Designing a nanobody against a Methanosphaera protein

An arginine on a helix of the target, within reach of several nanobody side chains, is the most distinctive residue of this site. The target is a pyridoxamine 5'-phosphate oxidase N-terminal domain-containing protein from Methanosphaera, and the binder is a 118-residue nanobody. All structures and binding outcomes here are computed predictions, not laboratory measurements.

Target sequence: MSSREKVYEYMNKCGVLYLATINNNKPKLRPLGFRMMVDGQIYFLTGTFKQVYNQMIRNNNIEFLGHNGSEFIRYYGKVIFDEDEDKSLLKKAFEKMPMLEKTYGADSDLKPAIFHISKATAEIRNAAGIIESYDFLD

Starting nanobody: QVQLQESGGGLVQAGGSLRLSCAASGSISSFDMAGWYRQAPGKEREFVAAIYKSGSTDYADSVKGRFTISRDNAKNTVYLQMNSLKPEDTAVYYCAVARARYPIVKYWGQGTQVTVSS

Numbering is sequential along each chain, not by an antibody scheme. Each trial makes one replacement in the template, meaning the best design so far.

Trial 1. Problem: In the binder's CDR2 loop, Asp58 lies against target Arg58 and forms a salt bridge with it. What does Asp58Thr do? Solution: Predicted affinity falls sharply, and the binder cannot be placed reliably. The likely cause is that neutral threonine cannot pair with the arginine's positive charge.

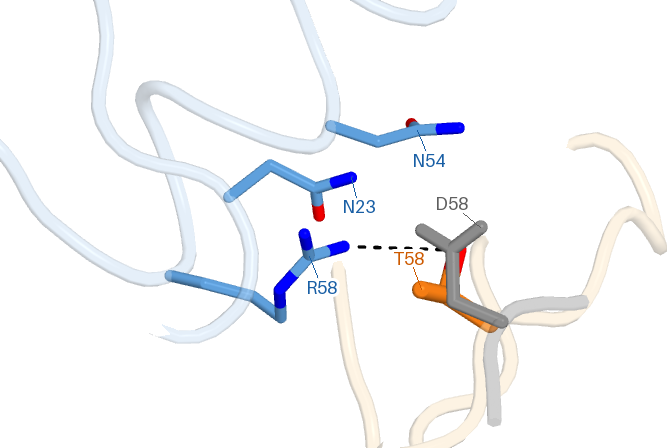
Asp58Thr, with the old side chain in gray, the new one in orange, and target Asn23, Asn54 and Arg58 in blue. These views use one predicted model apiece and draw its polar contacts as dashes; the description keeps to bonds found in a majority of the models.

Trial 2. Problem: Ser54 in CDR2 only grazes target Thr48. How does Ser54Ile fare? Solution: Predicted affinity is about the same, so the template stays. Isoleucine rests on target Phe49, but binder Ser56 loses its hydrogen bond to target Asn54. The gain and the loss may cancel.

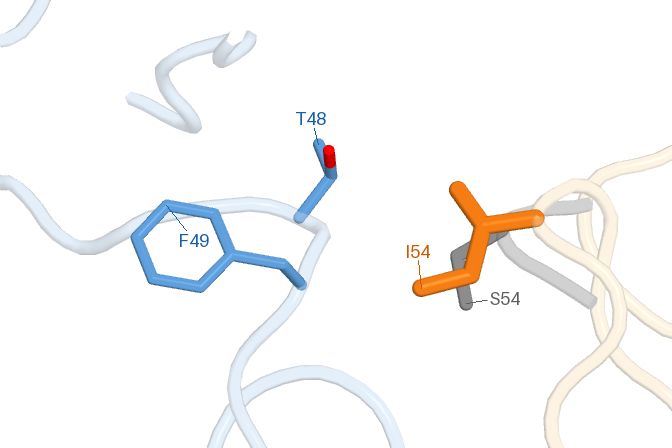
Ser54Ile beside target Thr48 and Phe49.

Trial 3. Problem: Lys106 in CDR3 leans on target Arg58 and hydrogen-bonds to its backbone. What follows from Lys106Pro? Solution: The variant comes out behind in the prediction. Proline makes no lasting target contact, and the backbone hydrogen bond between binder Tyr102 and target Phe81 also disappears. Proline's inability to donate a hydrogen bond probably contributes.

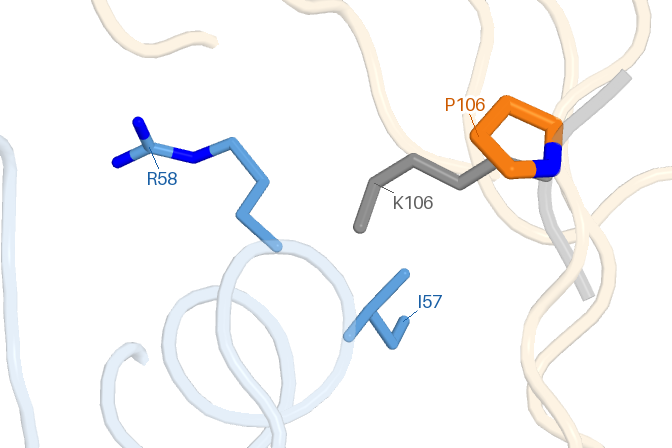
Lys106Pro with target Ile57 and Arg58.

Trial 4. Problem: Arg101 in CDR3 lies against target Glu83, a loop residue, and forms a salt bridge with it. What is the effect of Arg101Met? Solution: Predicted affinity falls. Methionine still touches Glu83 but cannot form the bridge, which suggests that positive charge adds something beyond contact alone.

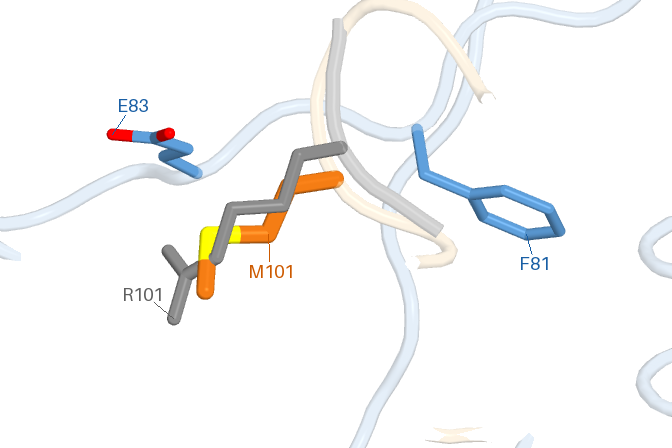
Arg101Met with target Phe81 and Glu83.

Trial 5. Problem: Binder Lys106 contacts target Arg58 and bonds to its backbone. How does Lys106Arg compare? Solution: It draws level in the prediction and is not kept. Arginine hydrogen-bonds to the backbones of target Ile57 and Arg58, while binder Tyr102 loses its bond to target Phe81. Either long, positive donor seems to suit the backbone carbonyls at this helix end.

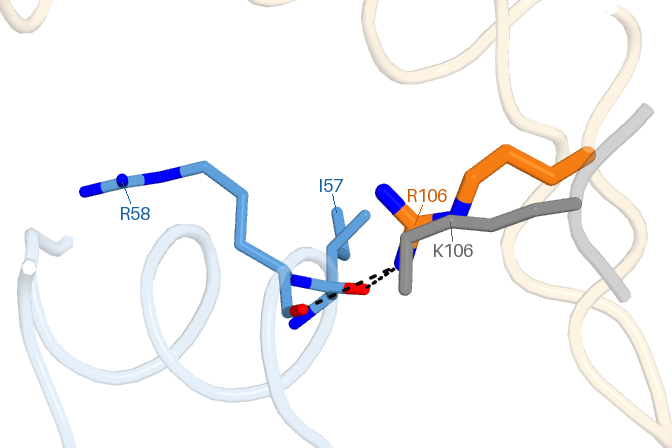
Lys106Arg with target Ile57 and Arg58.

Trial 6. Problem: Asp58Asn puts an amide in place of the binder carboxylate that pairs with target Arg58. What happens? Solution: The variant comes out far behind in the prediction, with no dependable binding arrangement. Asparagine is nearly the same size and shape as aspartate, so the missing charge is the likeliest explanation.

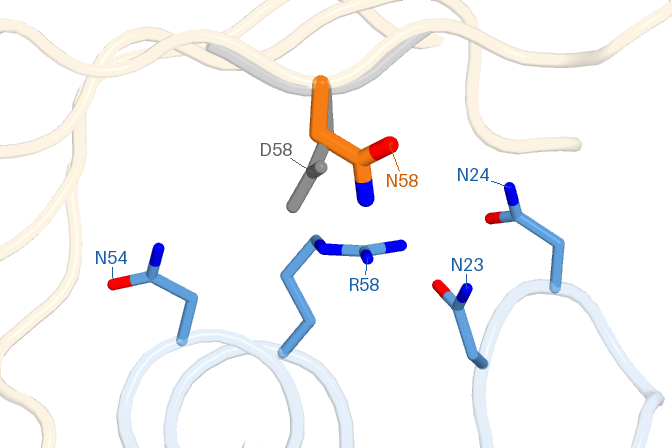
Asp58Asn, laid onto the earlier design's pose, with target Asn23, Asn24, Asn54 and Arg58.

Trial 7. Problem: Tyr52 in CDR2 rests on target Asn54 and hydrogen-bonds to target Arg58. What does Tyr52Ser do? Solution: Predicted affinity falls steeply, and the binder's position becomes uncertain. Serine retains a hydroxyl, but is probably too short to reach the arginine or cover the asparagine.

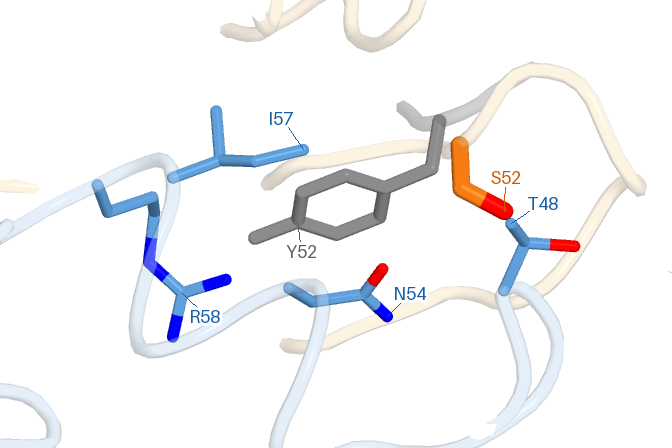
Tyr52Ser with target Thr48, Asn54, Ile57 and Arg58.

Trial 8. Problem: Tyr102 in CDR3 meets a target strand, touching Ile80 and forming a backbone-to-backbone hydrogen bond with Phe81. How does Tyr102Glu fare? Solution: Predicted affinity hardly moves, and the template stands. Glutamate finds no consistent partner, binder Ala100 loses contact with target Tyr53, and binder Ile104 with target Phe81. The contacts do not explain why these losses cost so little.

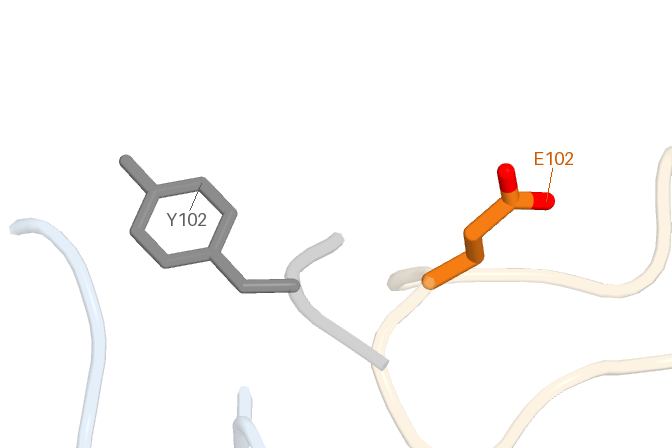
Tyr102Glu, with the old binder laid onto the new pose and no target residue close enough to draw.

Trial 9. Problem: Tyr102Trp enlarges the binder's aromatic ring beside target Ile80 and Phe81. What is the result? Solution: The prediction is essentially unchanged, and tyrosine stays. Tryptophan holds no persistent contact with the target, so the tyrosine ring may offer little net benefit.

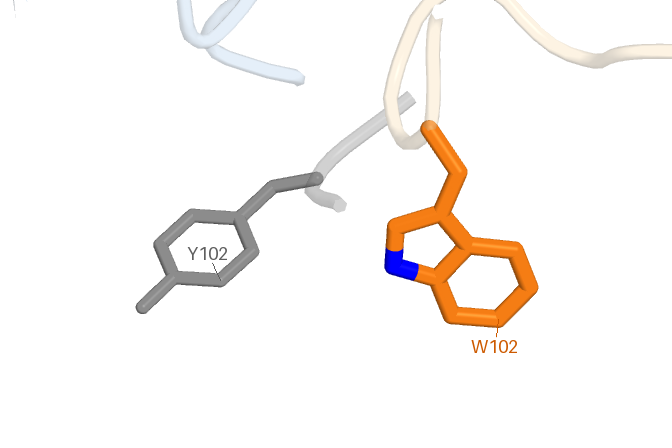
Tyr102Trp, with the old binder laid onto the new pose and no target residue near enough to show.

Trial 10. Problem: Asp58Tyr places an aromatic ring where the binder has its salt bridge to target Arg58. How does it compare? Solution: Predicted affinity falls a long way, and no trustworthy complex emerges. Rings can stack on arginine, but tyrosine, like threonine and asparagine, apparently cannot stand in for the negative charge here.

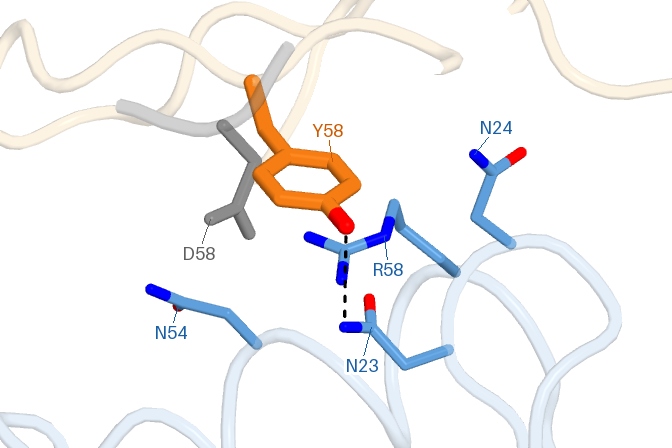
Asp58Tyr with target Asn23, Asn24, Asn54 and Arg58.

Trial 11. Problem: Tyr59 in CDR2 just brushes target Asn24. What follows from Tyr59Leu? Solution: Predicted affinity holds steady, and the replacement is not adopted. Leucine makes the same marginal contact, suggesting that neither side chain adds much to the interface.

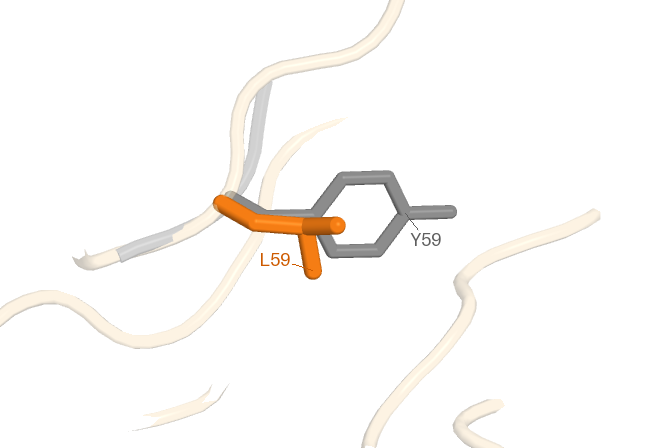
Tyr59Leu, with no target residue close enough to draw.

Trial 12. Problem: Pro103 in CDR3 makes only glancing contact with target Ile80. What does Pro103His do? Solution: Predicted affinity rises, and this variant becomes the template. Histidine settles against Ile80, and binder Ile104 gains contact with target Ile57. The ring probably covers more nonpolar surface, and removing proline may let the loop adjust.

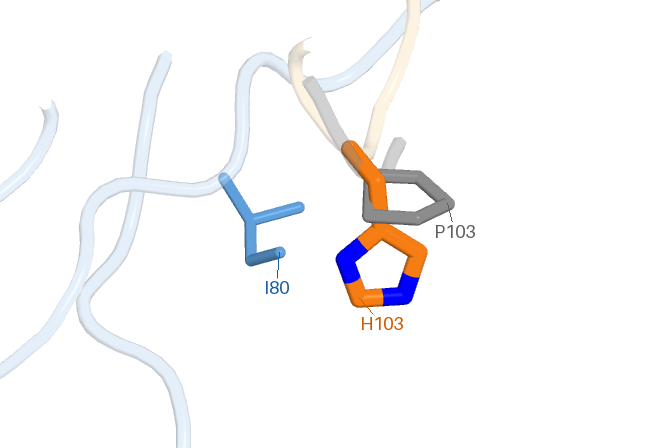
Pro103His beside target Ile80.

Trial 13. Problem: In the new template, binder Tyr102 still touches target Ile80 and bonds to the backbone of target Phe81. How does Tyr102Gly fare? Solution: It comes out ahead in the prediction and joins His103 in the template. Glycine gives up the Ile80 contact but keeps the backbone bond, which glutamate and tryptophan lose in the earlier template. Binder Ile104 also reaches target Asn60. Added flexibility plausibly helps the loop fit along the strand.

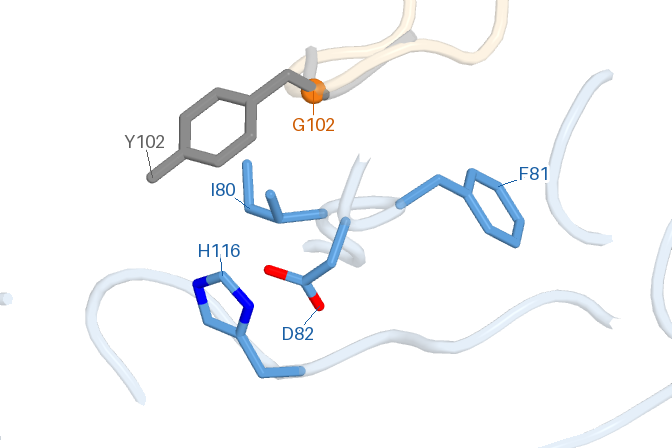
Tyr102Gly with target Ile80, Phe81, Asp82 and His116.

Trial 14. Problem: Binder Tyr52 covers target Asn54 and hydrogen-bonds to target Arg58. What is the effect of Tyr52Trp? Solution: The variant lands far behind in the prediction, without a reliable placement. Tryptophan is bulkier and has no hydroxyl. Together with the serine result, this suggests that the site needs both tyrosine's size and its polar tip.

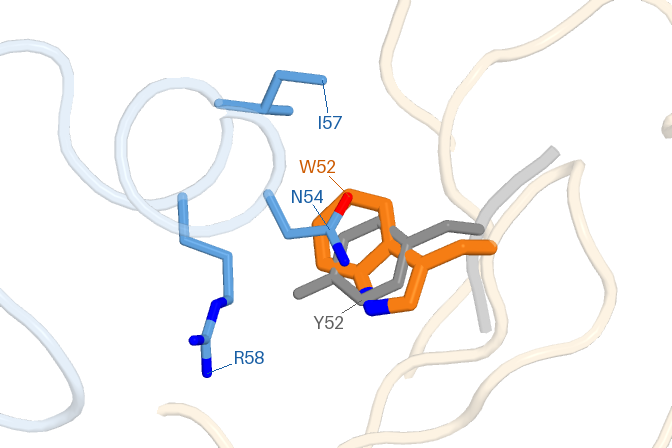
Tyr52Trp with target Asn54, Ile57 and Arg58.

Trial 15. Problem: Ala100 in CDR3 sits against target Ile57 and Phe81. What happens with Ala100Met? Solution: Predicted affinity falls heavily. Methionine touches both residues and target Tyr53 as well, so the contacts alone do not explain the drop. A long side chain may crowd a space suited to a methyl group.

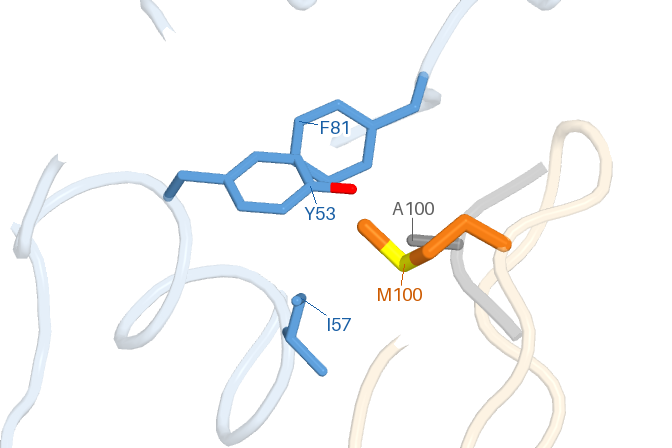
Ala100Met with target Tyr53, Ile57 and Phe81.

Trial 16. Problem: Ala100Val puts a short, branched side chain where the binder meets target Ile57 and Phe81. How does it compare? Solution: It comes out behind in the prediction. Valine keeps both contacts, but binder Asp32 loses its hydrogen bond to target Tyr53, and binder Ile104 leaves target Asn60. Extra bulk again seems responsible, perhaps by shifting nearby residues.

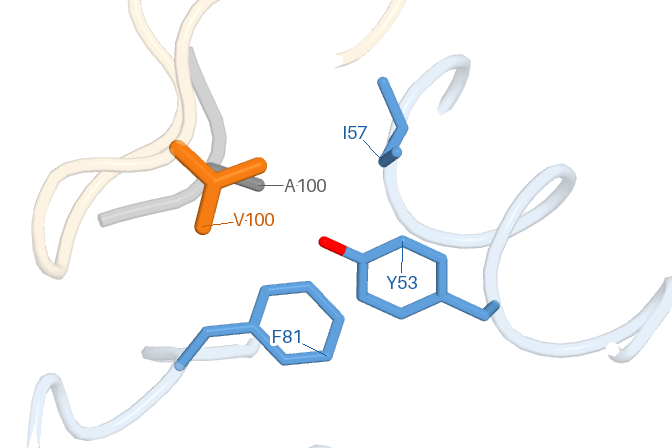
Ala100Val with target Tyr53, Ile57 and Phe81.

Trial 17. Problem: Asp32 in CDR1 hydrogen-bonds to target Tyr53. What does Asp32Trp do? Solution: Predicted affinity falls sharply, and the binder has no well-defined position. Tryptophan removes a hydrogen-bond acceptor and a charge while adding bulk, and any of these could be the cause.

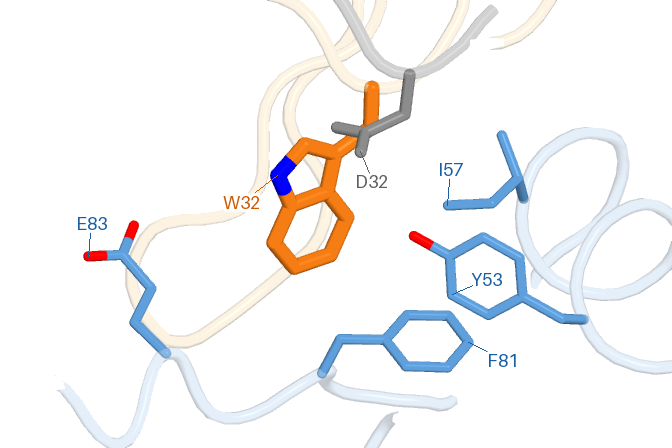
Asp32Trp with target Tyr53, Ile57, Phe81 and Glu83.

The best design overall carries Tyr102Gly/Pro103His. It comes out far ahead of the starting nanobody in the prediction, and its interface is modelled with confidence.

Final nanobody: QVQLQESGGGLVQAGGSLRLSCAASGSISSFDMAGWYRQAPGKEREFVAAIYKSGSTDYADSVKGRFTISRDNAKNTVYLQMNSLKPEDTAVYYCAVARARGHIVKYWGQGTQVTVSS

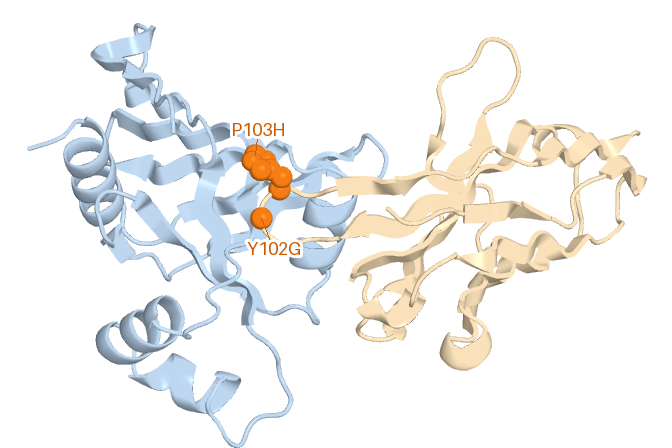
The whole final complex, with the target in pale blue, the binder in pale orange and the Tyr102Gly/Pro103His replacements as orange spheres.

The predictions favor a binder that meets target Arg58 with the negative charge of Asp58 and the hydroxyl-bearing ring of Tyr52. Binder Lys106 bonds to that arginine's backbone, and an arginine at position 106 serves about equally well. Along the same target helix, Tyr53 appears to suit a small acceptor such as binder Asp32. Binder Met33 and Phe47 also flank target Arg58, and binder Asp61 pairs with target Lys26, but these positions are untested.

In CDR3, the predictions favor a small alanine at 100 against target Ile57 and Phe81, glycine at 102 bonded to the Phe81 backbone, and histidine at 103 on target Ile80, with binder Ile104 reaching both helix and strand. Arginine is preferred to methionine at 101, although the final model shows it touching target Glu83 without the salt bridge. Binder positions 54 and 59 tolerate the replacements tried. The changes to avoid in the binder are a neutral residue at 58, a much smaller or larger one at 52, added bulk at 100 or 32, and proline at 106.